# Substitutions in a minibinder against agmatine deiminase

A loop tryptophan, with tyrosines and an aspartate nearby, marked the site on Eubacteriales agmatine deiminase addressed by this 70-residue minibinder. All structures and binding outcomes below were computed rather than measured.

Target sequence: MAFCFSALLPTLYPTDAETLFTTLAAHDVPYALLEGTRDVWLRDFMPVRTGSGKLVSFRYEPCYLKNDPVLRTDFRKDLAPQLGLPVTYSNINLDGGNVVFSPSGAHVLISDRVFSENPEYPSAALVHELSELLETEVLIIPSLKSDMTGHADGMARFLDDRTVLCNRPLSSCGFEQQVKRAVQDCGLDAVDFPFVPTGGVSAVGCYLNYLETERVVSLPVFGIEQDAEAETSAQQLFSKEIVPVNIREIAQQGGCLNCISWEGPHA

Starting binder: DNGWELIFRRVLERHLAQQAKEKGLSKEEVKALRKRQEKLLKENADDLKEEYEKITKEEFIKRVEEYLKQ

In silico complex, binder last:
Amino acid sequence: MAFCFSALLPTLYPTDAETLFTTLAAHDVPYALLEGTRDVWLRDFMPVRTGSGKLVSFRYEPCYLKNDPVLRTDFRKDLAPQLGLPVTYSNINLDGGNVVFSPSGAHVLISDRVFSENPEYPSAALVHELSELLETEVLIIPSLKSDMTGHADGMARFLDDRTVLCNRPLSSCGFEQQVKRAVQDCGLDAVDFPFVPTGGVSAVGCYLNYLETERVVSLPVFGIEQDAEAETSAQQLFSKEIVPVNIREIAQQGGCLNCISWEGPHA
Amino acid sequence: DNGWELIFRRVLERHLAQQAKEKGLSKEEVKALRKRQEKLLKENADDLKEEYEKITKEEFIKRVEEYLKQ
């Protein structure tokens, strides 16, 4: 089982799901649909995988769902029995979308939202425990206070173990520039990637929310004029084939291809 | 603070999933219902944001759920 999506996806987003799955099948990318999820946002509630292949499942209580368990998928209760995978569990409150590993697992980025999500932890103790669980030093990047999720995967994704794609800044002093500087301060190479800021929940314009497989990179596109530049930029940056996937309907809900997917252990 | 909208959209998504399962909705019916939900969100955005600022997140979720039952 290589990639997983929620069984709710074709029910809730039939057009986008058909486009996505047809594209994956055409490029020989195997996938499975998981029953028992309460939403489609697998990246956030499924375990993260470390460089050694270890699966870590964090507590999933995002502040916008904290007091309504009906809306939250509980990986341990709802999904783990059907998957039968060895998983390390942690009570640290952390969405999987806020954990961005480099390809080898030598680096991991987490936004500072993790501190406000775990106010009971002293910051140094939290970073230390996360570094132990994730088997590498955790690198903290800033988050935007007005962004309710504050997920690192919306801000930065690794092209390789030293190169980080960041949302292209609109100005020299805006939030996107702060993220770039934080990445550079960690000793990594920050490279601009096309971005259309929305100012709200919508992920239309968030080209970093791509799905990278062994064979191809599925690039989200939205039916906007900036799609062509994003495709060209991705083709110049990645060594893999770039396959555009129109995912506008899902993107309007606040996430794209990375947010709805999870890569299971290699068979 | 986009928390009111994110909560609203997650409640809408769950409501749509429940309706699709209970009624066996077609692709066209799901698309039409989602379009109606988007219109509802846009028409009520200012009122919902104002209410979100006045009550707890738990109370807001329940209010949205009740709103959708109408």

The binder's first helix lay across that tryptophan, W41, while its N-terminal loop met target S146 and M148. Each variant was compared with the parent sequence, the best design up to that point.

## E38Y

E38Y was expected to weaken binding greatly. In the binder's second helix, the glutamate had hydrogen-bonded to target Q253, which the bulkier tyrosine only grazed. Binder N2 also lost its hydrogen bonds to target S146 and M148, suggesting a disturbance well beyond the substitution.

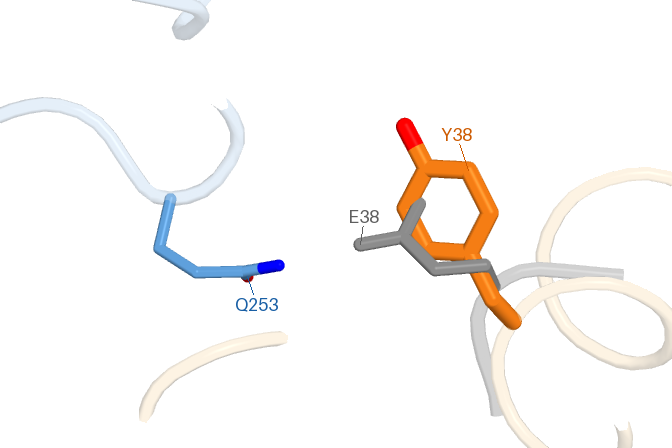
E38Y beside target Q253, with the old side chain gray, the new one orange and target residues blue. These views use one predicted model apiece and draw its polar contacts as dashes; only those that persist from model to model count as bonds in the text.

## I61A

I61A was flagged as probably neutral for affinity. The third-helix isoleucine had rested against target D68, which alanine scarcely reached. A hydrocarbon against a carboxylate probably offered little to lose. The parent sequence was retained.

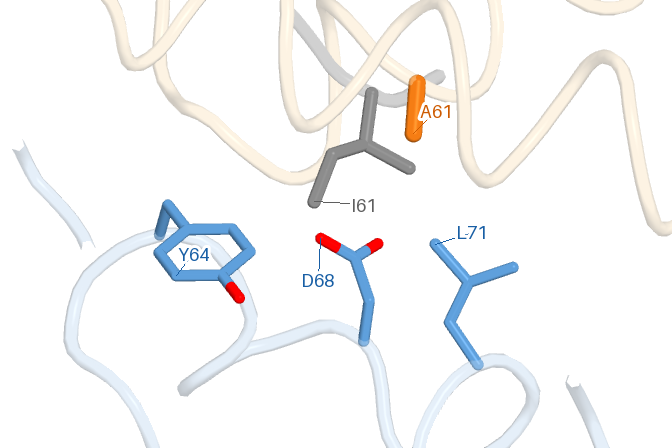
I61A with target Y64, D68 and L71.

## E13M

The binder carrying E13M outperformed the parent sequence in predicted binding. The first-helix glutamate had touched target L12 and hydrogen-bonded to Y13 and W41. Methionine gave up those bonds but packed against all three, plus target D39 and V40. A flexible, nonpolar chain probably suited this largely hydrophobic patch better than a charge did. E13M was carried forward.

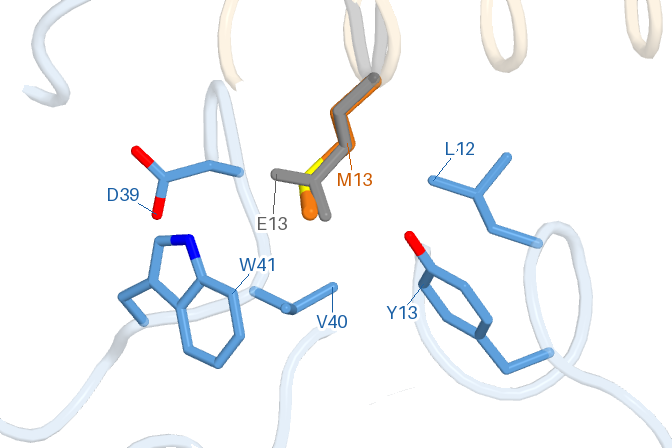
E13M among target L12, Y13, D39, V40 and W41.

## D1G + R34A

With D1G + R34A, the binder was predicted to bind far less readily, and no reliable pose emerged. The N-terminal aspartate had touched target S146 and M148. The second-helix arginine had hydrogen-bonded to the backbone of target L12, packed against Y13 and formed a salt bridge with E249. Losing this network was a plausible cause, although neither substitution was tested alone.

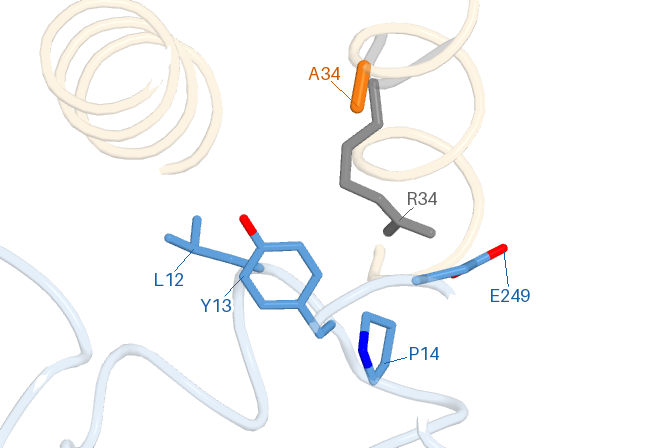
R34A, laid onto the earlier design's pose, with target L12, Y13, P14 and E249.

## R14H

R14H was expected to leave binding about as it was. The first-helix arginine had lain against target V70 and L71, and histidine kept only L71. Arginine's full reach appeared dispensable here, and the parent sequence stood.

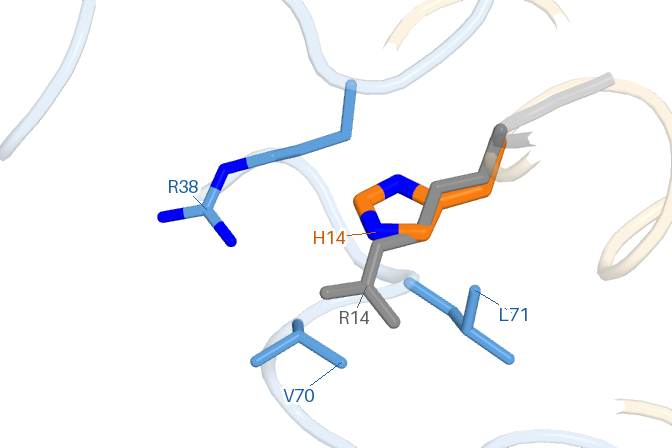
R14H near target R38, V70 and L71.

## L6I + K27M

L6I + K27M was flagged for a large predicted loss of affinity and could not be placed with confidence. Binder L6, in the first helix, had fitted among target Y64, M148, T149 and V201, while K27, in the second, had touched P14 and formed a salt bridge with E18. Either isoleucine's different branching or the lost charge could have been responsible.

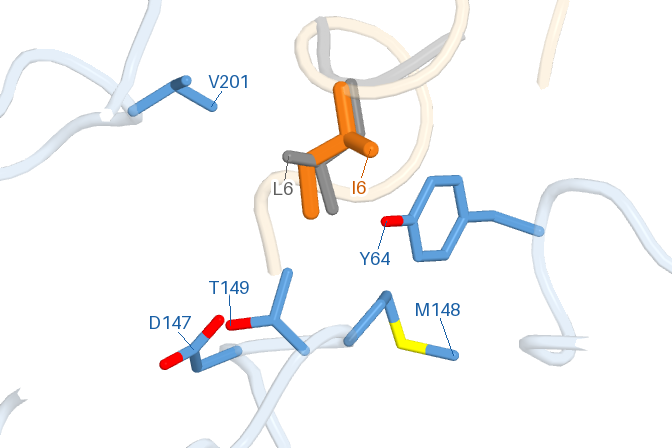
L6I, laid onto the earlier design's pose, with target Y64, M148, T149 and V201.

## E5D

The E5D variant fell far short of the parent sequence in modelled binding. Aspartate preserved both the charge and the contact with target V201, although binder N2 lost its hydrogen bond to target D147. Aspartate favors helices less than glutamate, but the contacts did not explain so large a loss.

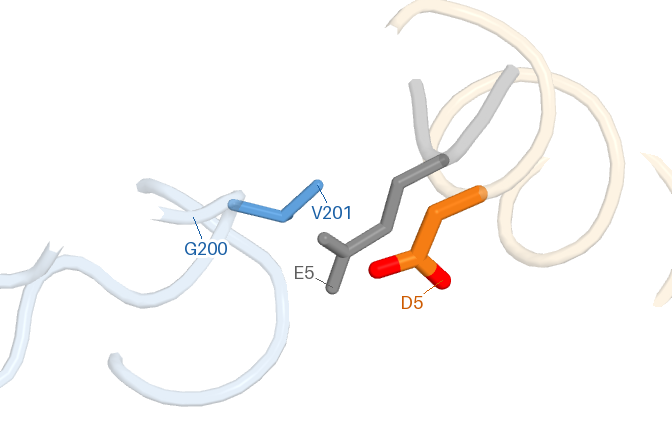
E5D beside target G200 and V201.

## E5K

Given E5K, the binder was predicted to engage the target much less readily, with no dependable pose. Lysine reversed the charge of the glutamate that had leaned on target V201. Since aspartate had also fared poorly, both length and charge may have mattered.

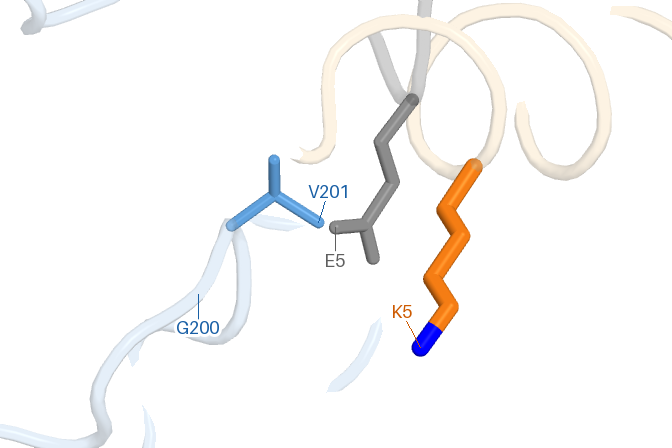
E5K with target G200 and V201.

## N2L + L16K

N2L + L16K was expected to weaken binding severely and yielded no trustworthy pose. Binder N2 had hydrogen-bonded to target S146, D147 and M148, and L16, in the first helix, had packed against target L12. One substitution removed a hydrogen-bonding side chain and the other put a charge beside a nonpolar residue, so their effects could not be separated.

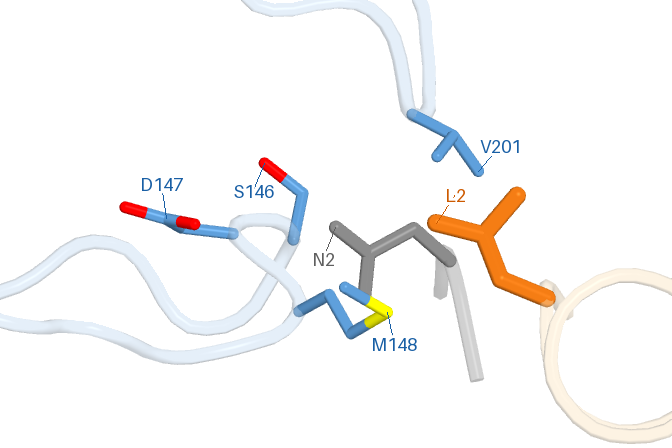
N2L with target S146, D147, M148 and V201.

## R9K + R10H

R9K + R10H was flagged for a steep predicted drop in affinity, and the binder adopted a different pose. In the first helix, R9 had hydrogen-bonded to target Q252 and Q253. R10 had formed a salt bridge with target D39, hydrogen-bonded to Y60 and Y64, and packed against W41 and L65. The lysine now lay against target V70 and L71, and the histidine against L12, D39 and L71, bonding to the R38 backbone. Together, the arginines had apparently helped orient the helix.

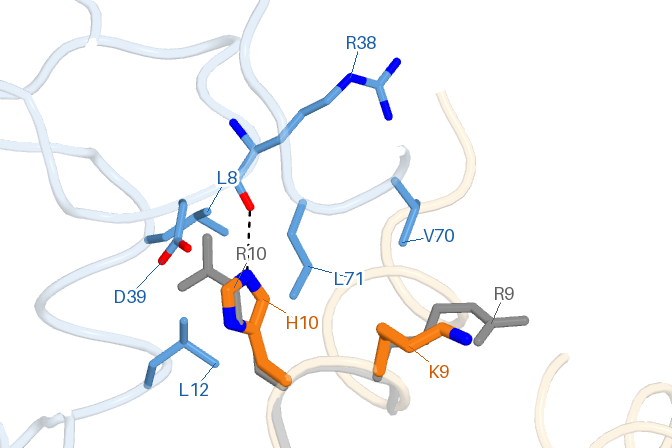
R9K + R10H near target L12, R38, D39, V70 and L71, with the old binder laid onto the new pose.

## N2Q

The binder carrying N2Q ranked far below the parent sequence in predicted binding. Glutamine still touched target V201 but hydrogen-bonded to the G200 backbone, abandoning S146, D147 and M148. The amide was unchanged, so asparagine's shorter reach probably mattered for fitting that loop.

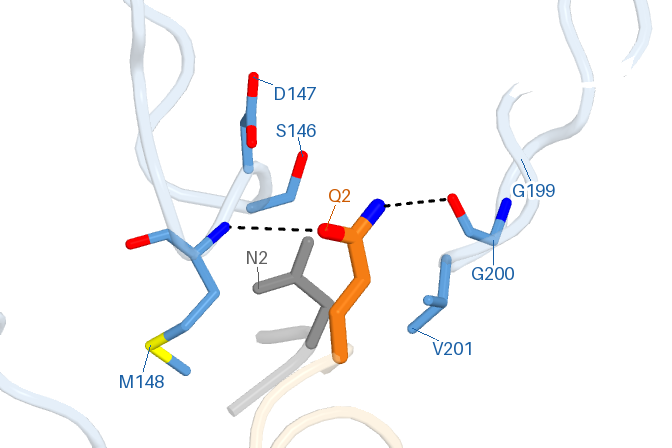
N2Q with target S146, D147, M148, G200 and V201.

## E5L + K27E

With E5L + K27E, the binder was modelled as binding much less readily, and its placement was uncertain. Leucine removed the charge beside target V201, while glutamate replaced the salt bridge to target E18 with a potential repulsion. Because other substitutions at binder position 5 had been costly alone, K27E could not be singled out.

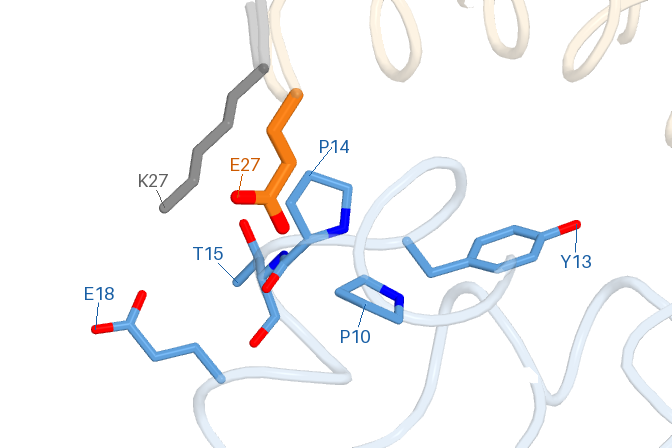
K27E, laid onto the earlier design's pose, with target P14, T15 and E18.

## L6G + A20L

L6G + A20L was expected to weaken binding sharply and gave no convincing pose. Glycine removed the side chain seated among target Y64, M148, T149 and V201, and could have loosened the first helix. Further along that helix, leucine added bulk where alanine had just brushed target T11. Either could have contributed.

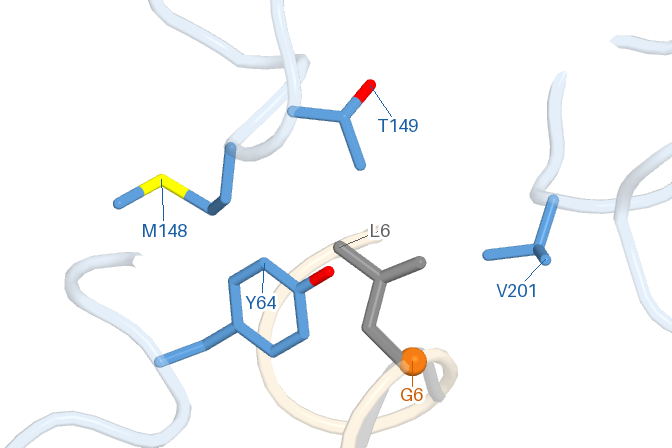
L6G, laid onto the earlier design's pose, with target Y64, M148, T149 and V201.

## R9H

R9H was flagged for a large predicted affinity loss, without a reliable pose. Histidine is shorter than arginine and mostly uncharged, and probably could not reproduce the hydrogen bonds to target Q253 and the Q252 backbone.

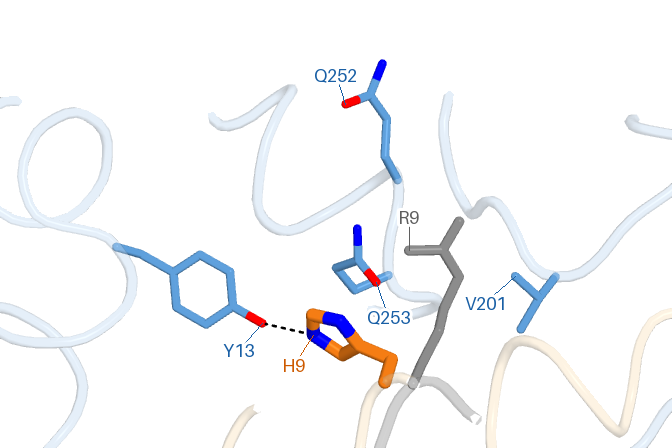
R9H with target Y13, V201, Q252 and Q253.

## R10L

The R10L variant greatly underperformed the parent sequence in computed binding. Leucine still touched target D39 and L65 but lost the salt bridge, the hydrogen bonds to Y60 and Y64, and the W41 contact. This pocket appeared to need arginine's long, charged, hydrogen-bonding side chain.

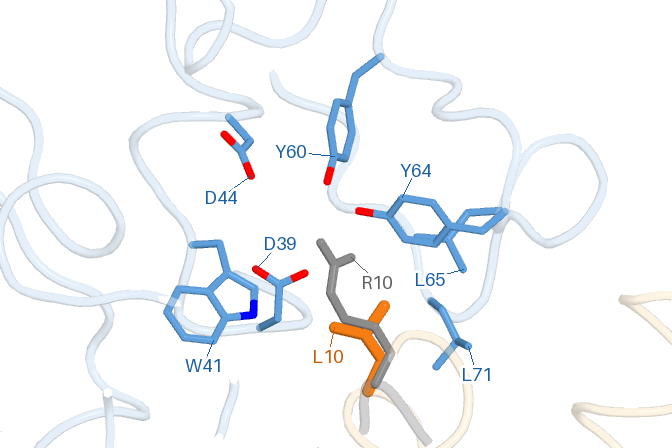
R10L with target D39, W41, Y60, Y64 and L65.

## I7L + K57Q

With I7L + K57Q, the binder was predicted to bind more readily. In the first helix, isoleucine had packed against target Y64, whereas leucine only skimmed Y64, L65 and L71. In the third, lysine had rested on target C63 and Y64; glutamine kept Y64 and hydrogen-bonded to the backbone of C63, K66 and N67. An amide, being both donor and acceptor, suits exposed backbone and may explain the gain, but neither substitution was isolated. Both were carried forward.

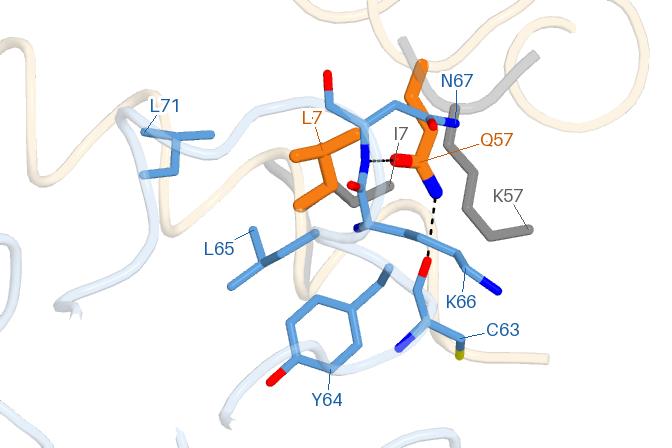
I7L + K57Q with target C63, Y64, L65, K66, N67 and L71.

## D1S

D1S was expected to leave binding essentially unchanged. The terminal aspartate had packed against target M148, while serine made only glancing contact with S146 and M148. The charge seemed unnecessary, and the parent sequence was kept.

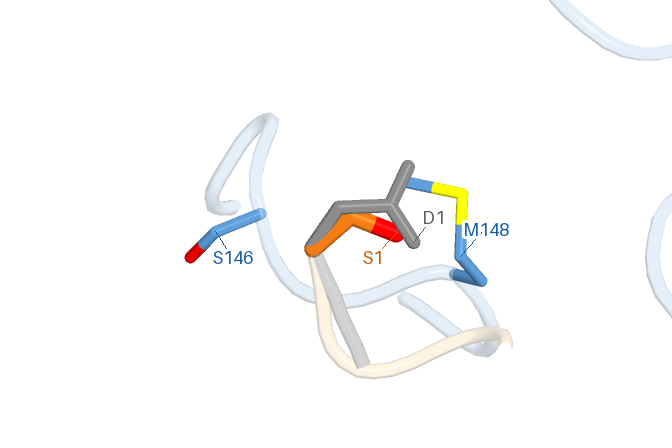
D1S beside target S146 and M148.

## What the target wants from a binder

The best design combined I7L, E13M and K57Q. Its interface was modelled with confidence, and its predicted binding far exceeded that of the starting binder.

Final binder: DNGWELLFRRVLMRHLAQQAKEKGLSKEEVKALRKRQEKLLKENADDLKEEYEKITQEEFIKRVEEYLKQ

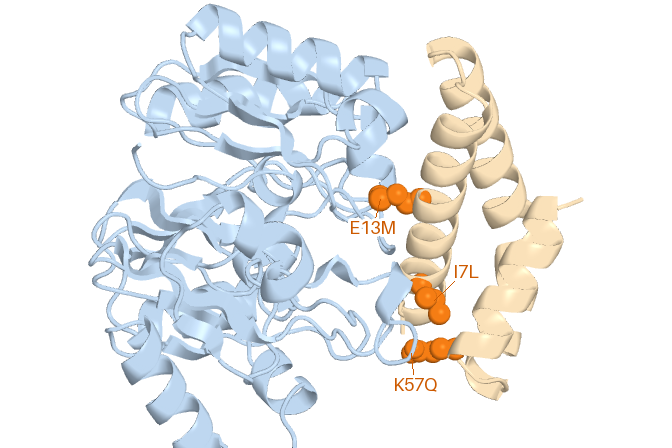
The final complex, with the target pale blue, the binder pale orange and side chains that differ from the start as orange spheres.

The predictions favored an interface carried by the binder's N-terminal loop and first helix. They favored asparagine at position 2 for target S146 to M148, glutamate at 5 beside V201, arginine at 9 for Q253, arginine at 10 for D39 and Y60, and nonpolar methionine at 13 against L12, Y13 and W41. Glutamate at 38, facing target Q253, was preferred to tyrosine. Support for binder L6, L16, K27 and R34, and for L7 with Q57, came only from paired substitutions.

Binder positions 1, 14 and 61 tolerated smaller side chains. The changes the predictions argued against were replacing either arginine at 9 or 10, adding aromatic bulk at 38, and altering positions 2 or 5, where even one methylene more or less, respectively, brought a large predicted loss.